How can a helical minibinder grip a surface where leucine, isoleucine and valine lie among charged and polar side chains? That is the problem posed by this site on an FHA domain-containing protein from Actinoplanes: covering its nonpolar strand residues also means accommodating the acids, amides and hydroxyls around them.

Target sequence: MNDQFRSPGGAPTTRPNPGATLRPIGTGESFELVVNEPLKLGRGSDNPKISRMLSPFTDVGREHALVILDNSGCVVVTDLDAANGTWVGGERMTSRSSRTVRLPAKLRLGKECFLTLVENPVGPVTDAS

Starting binder, 88 residues: NNAEDRALAEVTILFRAVTGRSEGDITRRQARKLLKFMIKHPKLFRLALEARKKLALKKSKNKKKVKKKFKKALKKFKKLVKKYKKKQ

The two are predicted to dock like this:
């Protein structure tokens, strides 16, 4: 009933337009997450920028993890049974499991693909134009 | 149209099940994109539902309620995908 643990000032429980950036460490690349749009992380991603960003990491699966930026500004990470594991904050996720992480967060896909997830600066509220 | 509105409402319920949110706004545009994702990648979305079920079971004191919720969600998902793949 009361959700004060989510909104300590009585503010709304969701942000109107949260944003986040995914950065593979050491590549110079970045990718902006769009709220409520699932993103497949993997060398076989439908998004060609993601496929290119991840292609140097041969231990990353073609369908490695699914990430969803939610309305609270957290990211839901789902491991897609990745052979070399999905790691959150240094802990390996159970295969085919889900976690909700607060930003900033550190992910590792496989052995050498280190990613950071960072919250974008708060921008003006847009009404979906 | 009422058929699209019903489908987008079902998409919203399914997405809440995947993310673990009890509430939250998904715009009509976002729901259409989610429907397209579900149709294009049904196995990934099903896996995401089952992954969230696993987390919910681990955290829940009432495992029967969780199992029932996700059984209903999976049934709705299968019907939605079947309906919309036939239209394509």
């Amino acid at each position: 009933m009361n959700d004060q643990f989510r909104s300590p000032g009585g503010a709304p429980t969701t942000r109107p337009n949260p944003g986040a950036t995914l950065r593979p460490i050491g590549t110079g690349e970045s990718f902006e997450l769009v709220v409520n749009e699932p993103l497949k992380l993997g060398r076989g991603s439908d998004n060609p920028k993601i496929s290119r960003m991840l292609s140097p990491f041969t231990d990353v699966g073609r369908e490695h993890a699914l990430v969803i930026l939610d309305n609270s500004g957290c990211v839901v990470v789902t491991d897609l049974d990745a052979a070399n594991g999905t790691w959150v904050g240094g802990e390996r996720m159970t295969s085919r499991s889900s976690r909700t992480v607060r930003l900033p967060a550190k992910l590792r896909l496989g052995k050498e693909c280190f990613l950071t997830l960072v919250e974008n600066p708060v921008g003006p509220v847009t009404d979906a134009s | 149209n009422n058929a699209e509105d019903r489908a987008l409402a079902e998409v919203t319920i399914l997405f809440r099940a995947v993310t673990g949110r009890s509430e939250g706004d998904i715009t009509r545009r976002q729901a259409r994109k989610l429907l397209k994702f579900m149709i294009k990648h049904p196995k990934l979305f099903r896996l995401a539902l089952e992954a969230r079920k696993k987390l919910a079971l681990k955290k829940s004191k009432n495992k029967k309620k969780v199992k029932k919720k996700f059984k209903k969600a999976l049934k709705k998902f299968k019907k939605l995908v079947k309906k919309y793949k036939k239209k394509q």

All structures and binding outcomes here are computed, and none has been measured. Each variant carries substitutions in the best binder so far, called the incumbent.

Does the binder bind the target better with L44K?

Prediction: No, far worse. In binder helix 3, L44 rests against target K40 and L80. The variant has no reliable pose, but lysine plausibly sacrifices nonpolar contact and brings like charges together.

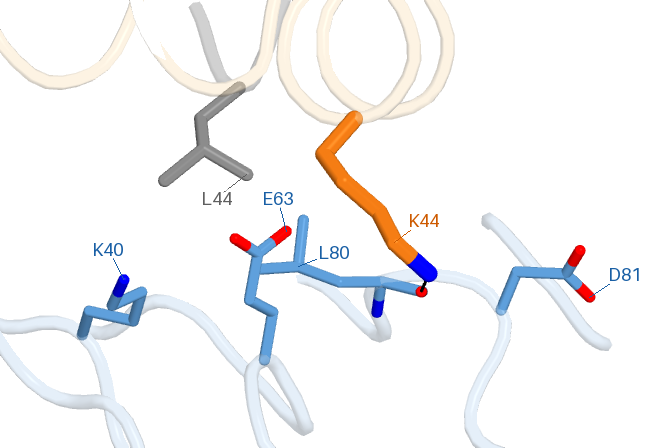
L44K is shown with target K40, E63, L80 and D81, with the old side chain gray, the new one orange and target residues blue. Only one of the repeated predictions is pictured each time, with dashes for its possible hydrogen bonds; some don't hold up in repeat predictions, and the text doesn't count them.

If F15H were made, would binding suffer?

Prediction: Yes, greatly. In helix 1, F15 lies against target N36 and I68. Histidine keeps touching N36 and hydrogen-bonds to it but loses I68, suggesting that a polar bond cannot replace this hydrophobic contact.

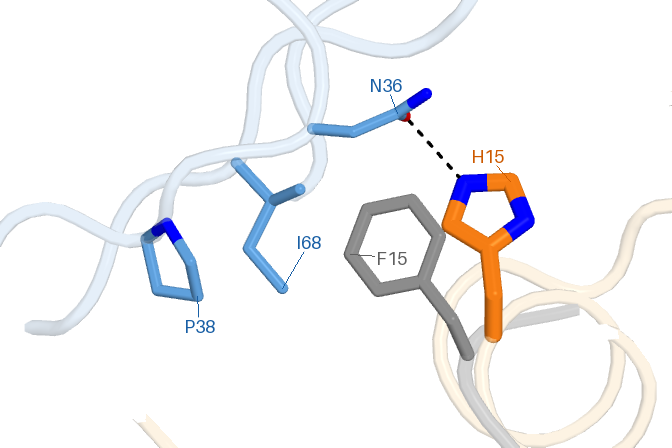
F15H is shown with target N36, P38 and I68.

Is L44I+K54F likely to hurt the interaction?

Prediction: Yes, badly. In helix 3, L44 contacts target K40 and L80, while K54 hydrogen-bonds to the target's S95 backbone. Isoleucine branches differently and phenylalanine's side chain cannot donate that bond, but without a dependable pose neither can be singled out.

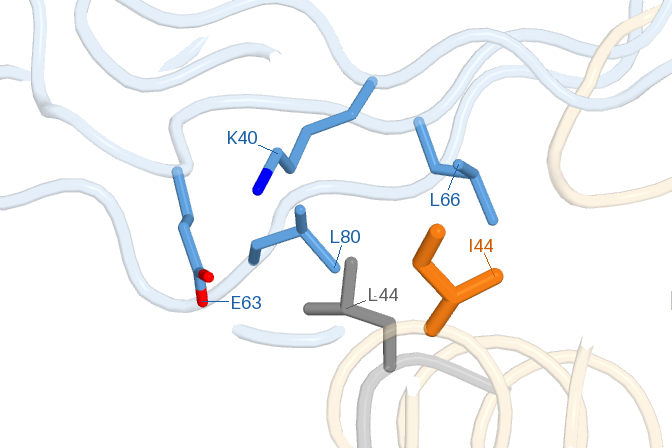
L44I is overlaid on the incumbent's pose near target K40, L66 and L80.

Would F37Y+R52V bind any differently from the incumbent?

Prediction: Yes, far more weakly. F37 in helix 2 meets target P38, and R52 in helix 3 hydrogen-bonds to target S98 and T100. The variant's placement is uncertain; either tyrosine's added hydroxyl or valine's inability to make those bonds could matter.

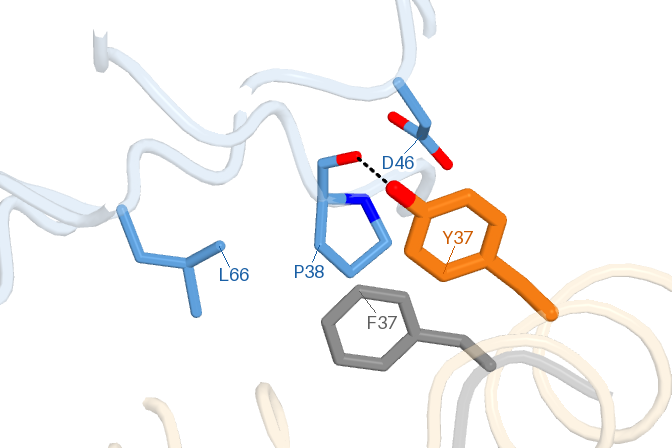
F37Y is shown with target P38, D46 and L66.

Does the binder bind better with R52K?

Prediction: No, far worse, and no convincing pose emerges. Lysine preserves the charge, so the bonds to target S98 and T100 probably depend on arginine's reach and branched array of donors.

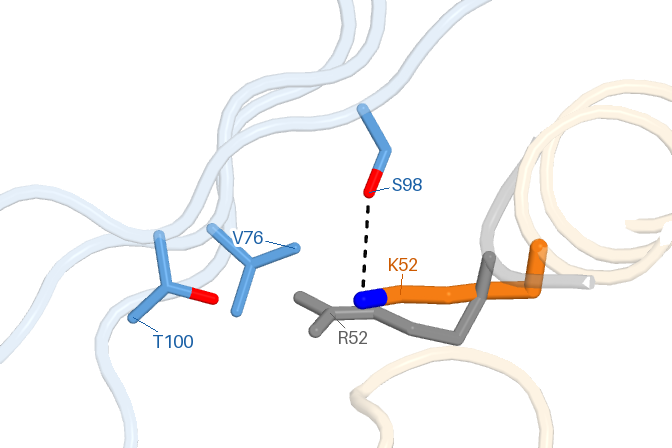
R52K is shown with target V76, S98 and T100.

If K33R+A51Q were made, would binding suffer?

Prediction: Yes, severely. K33 in helix 2 forms a salt bridge with target E37, and A51 in helix 3 nestles against target S97 and S98. Glutamine may crowd that spot, but the new contacts are unresolved and the two effects inseparable.

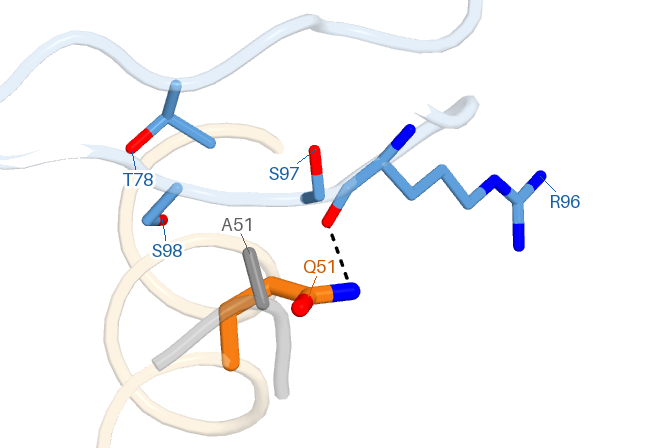
A51Q is shown with target T78, R96, S97 and S98.

Is L47A+A51E likely to hurt the interaction?

Prediction: Yes, badly. In helix 3, L47 meets target L80 and R96, while A51 meets target S97 and S98. The variant cannot be placed reliably; alanine might leave a gap, or glutamate might force charge into a tight space.

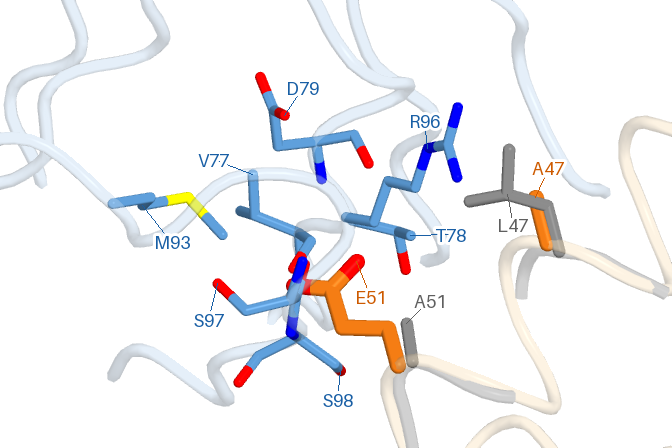
L47A+A51E is overlaid on the incumbent's pose near target D79, R96, S97 and S98.

Would F15Q+E23L bind any differently from the incumbent?

Prediction: Yes, far more weakly, with no settled pose. Binder loop residue E23 has no consistent partner, whereas F15 contacts target N36 and I68. Losing phenylalanine is the likelier cause, given F15H, though this pair cannot establish it.

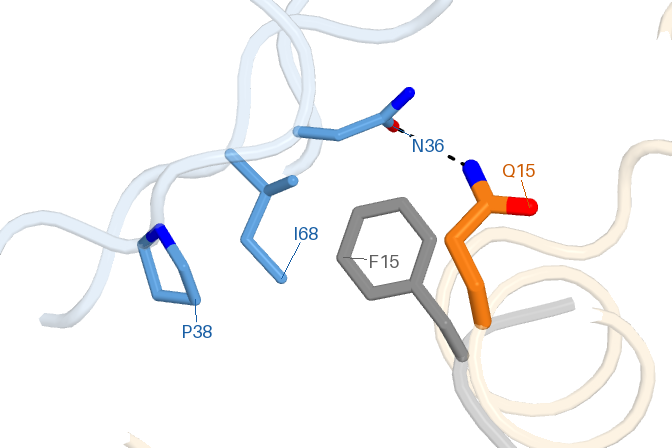
F15Q is shown with target N36, P38 and I68.

Does the binder bind better with D25E+K33H?

Prediction: No, far worse. Binder loop position 25 keeps its backbone hydrogen bond to target N71, but H33 only grazes target E37. Shorter and mostly neutral, histidine loses the salt bridge, although either substitution could drive the decline.

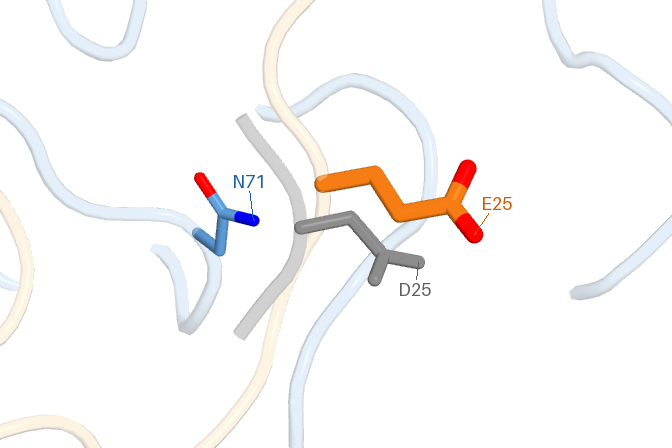
D25E is shown with target N71.

If A48R were made, would binding suffer?

Prediction: Yes, greatly. A48 in helix 3 just brushes target L66 and T78. No trustworthy pose results, perhaps because a long, charged side chain cannot fit against these strands.

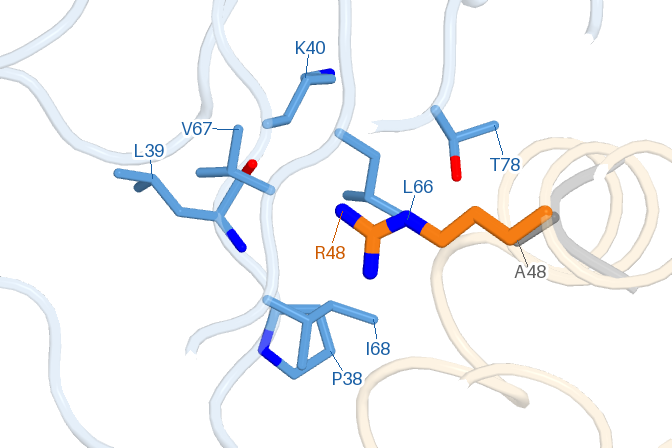
A48R is overlaid on the incumbent's pose near target K40, L66, I68 and T78.

Is D25E+K54R likely to hurt the interaction?

Prediction: Yes, badly. E25 retains the backbone bond to target N71, while R54 leans on target R96 and bonds to its backbone instead of S95's. Binder T19 loses contact with target I68, and binder R21 with target D70, suggesting a wider shift that either substitution might cause.

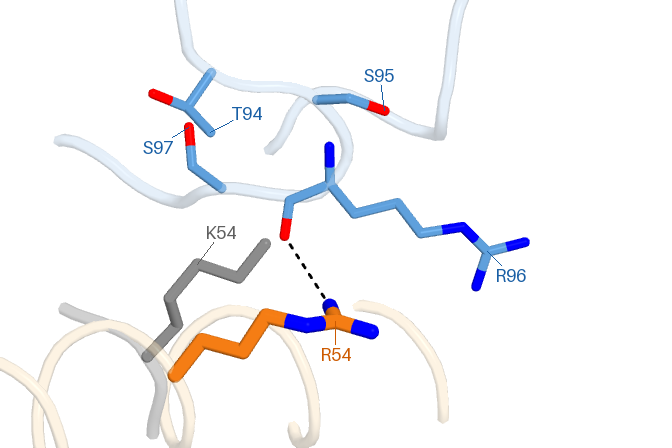
K54R is shown with target T94, S95, R96 and S97.

Would K33R alone bind any differently from the incumbent?

Prediction: Yes, more weakly. Arginine still touches target E37 but loses the salt bridge, so geometry seems to matter as well as charge. Binder Q30 gains contact with target V35, while binder T19 loses target I68.

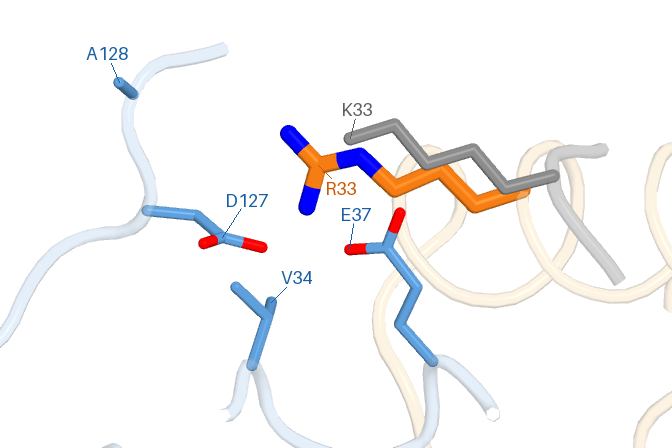
K33R is shown with target V34 and E37.

Does the binder bind better with D25E alone?

Prediction: No, far worse. The backbone bond to target N71 fades to a glancing contact. Binder T19, R21 and R52 also lose their links to target I68, D70 and S98, respectively. The extra methylene may disturb how the loop seats the binder; the N71 bond cannot be the whole explanation, since both earlier D25E variants keep it.

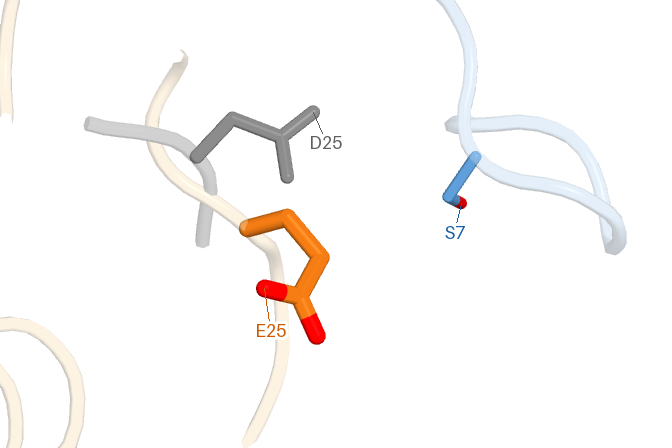
D25E is shown with target S7.

If V18T were made, would binding suffer?

Prediction: Yes, severely. V18 in helix 1 lightly touches target I68 and V76. Threonine is similar in size, so its hydroxyl may be unwelcome beside these nonpolar residues, though no reliable pose confirms this.

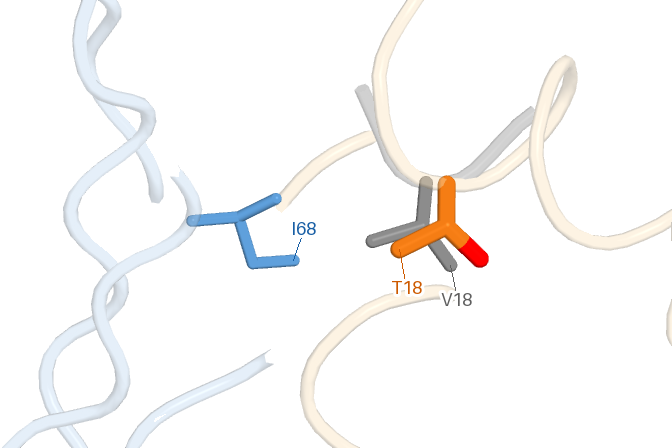
V18T is overlaid on the incumbent's pose near target I68.

Is A48L likely to hurt the interaction?

Prediction: Yes, badly. Alanine skims target L66 and T78, whereas the leucine variant finds no clear placement. Since both charged and nonpolar replacements fare poorly, size is the likely constraint.

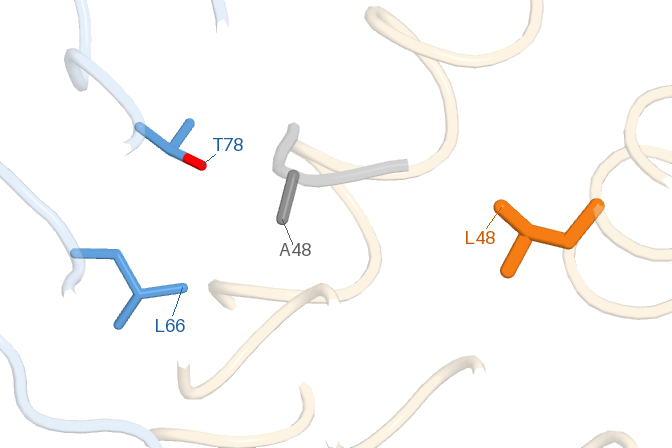
A48L is overlaid on the incumbent's pose near target L66 and T78.

Would R21Y+I26T bind any differently from the incumbent?

Prediction: Yes, far more weakly. In the binder's loop, R21 hydrogen-bonds to target N36 and touches target D70, while I26 rests against N36. The pair removes positive charge and nonpolar surface together, and its uncertain pose leaves the cause open.

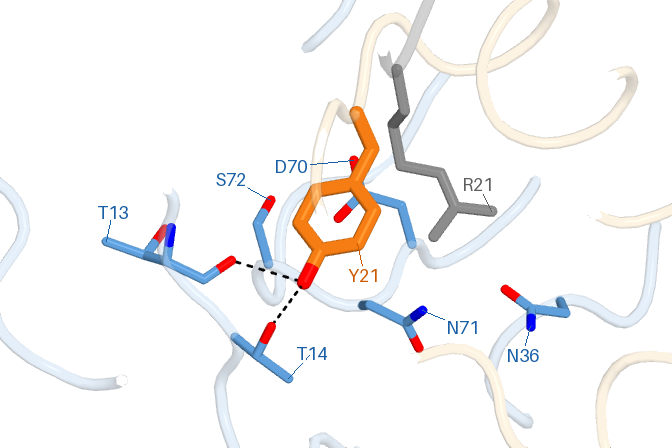
R21Y is shown with target N36, D70, N71 and S72.

Does the binder bind better with L55E?

Prediction: Yes, better, and this variant becomes the incumbent. At this helix 3 position, both leucine and glutamate only graze target S98, and binder R21 loses its contact with target D70. Glutamate may suit the interface's edge, but the contacts do not explain the gain.

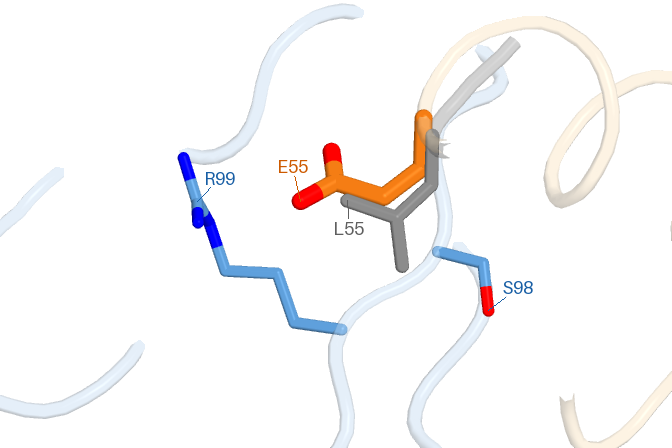
L55E is shown with target S98 and R99.

If T19I+L47I were added, would binding suffer?

Prediction: No, it would improve, and both join L55E in the incumbent. In helix 1, I19 keeps threonine's partners, target I68 and V76, plausibly matching their nonpolar character better. I47 sits against target L80 and R96, which L47 only brushes in the L55E design. Binder K54 escapes a like-charge approach to target R96, while binder L44 loses contact with target E63 and binder R52 its bond to target S98. Neither substitution can take sole credit.

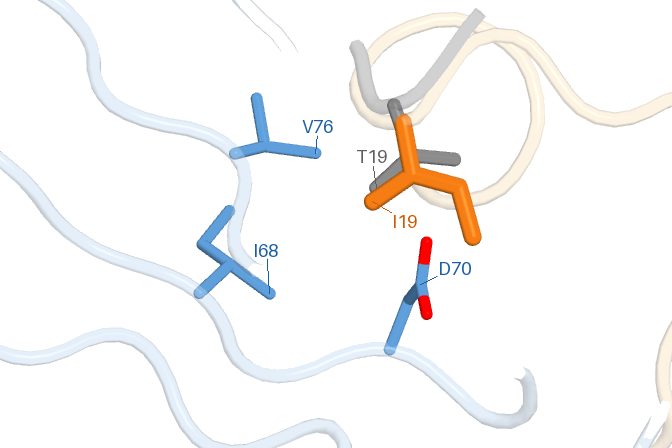
T19I is shown with target I68, D70 and V76.

The best design overall is T19I+L47I+L55E, predicted to bind far better than the start, with a confidently modelled interface.

Final sequence: NNAEDRALAEVTILFRAVIGRSEGDITRRQARKLLKFMIKHPKLFRIALEARKKEALKKSKNKKKVKKKFKKALKKFKKLVKKYKKKQ

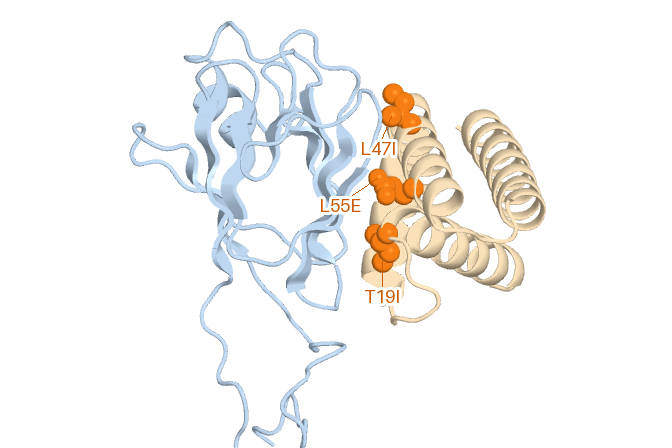
The whole final complex shows the target in pale blue and the binder in pale orange, with the T19I, L47I and L55E side chains as orange spheres.

The predictions favor a closely fitted nonpolar center. Binder F15 and I19 cover target I68, with I19 also reaching target V76 and binder V18 staying nonpolar nearby. Binder L34 and F37 meet target P38, while binder L44 and I47 meet target L80. Alanine is favored at binder position 48 and possibly at 51, where larger residues appear only in pairs of substitutions.

Around that center, they favor polar groups with the appropriate reach. Binder R21 and K40 form salt bridges with target D70 and D46, respectively. Hydrogen bonds join binder Q30 to target N36, H41 to target D46, R52 to target T100, and K54 to the target backbone at S95 and R96. Aspartate is preferred at binder position 25, glutamate at 55, and lysine at 33, although K33 is not among the final design's main contacts.

The predictions argue against adding polarity at binder positions 15, 18 and 44, or bulk at 48. They also warn against assuming that preserved charge means preserved fit: D25E, K33R and R52K each weaken predicted binding on their own.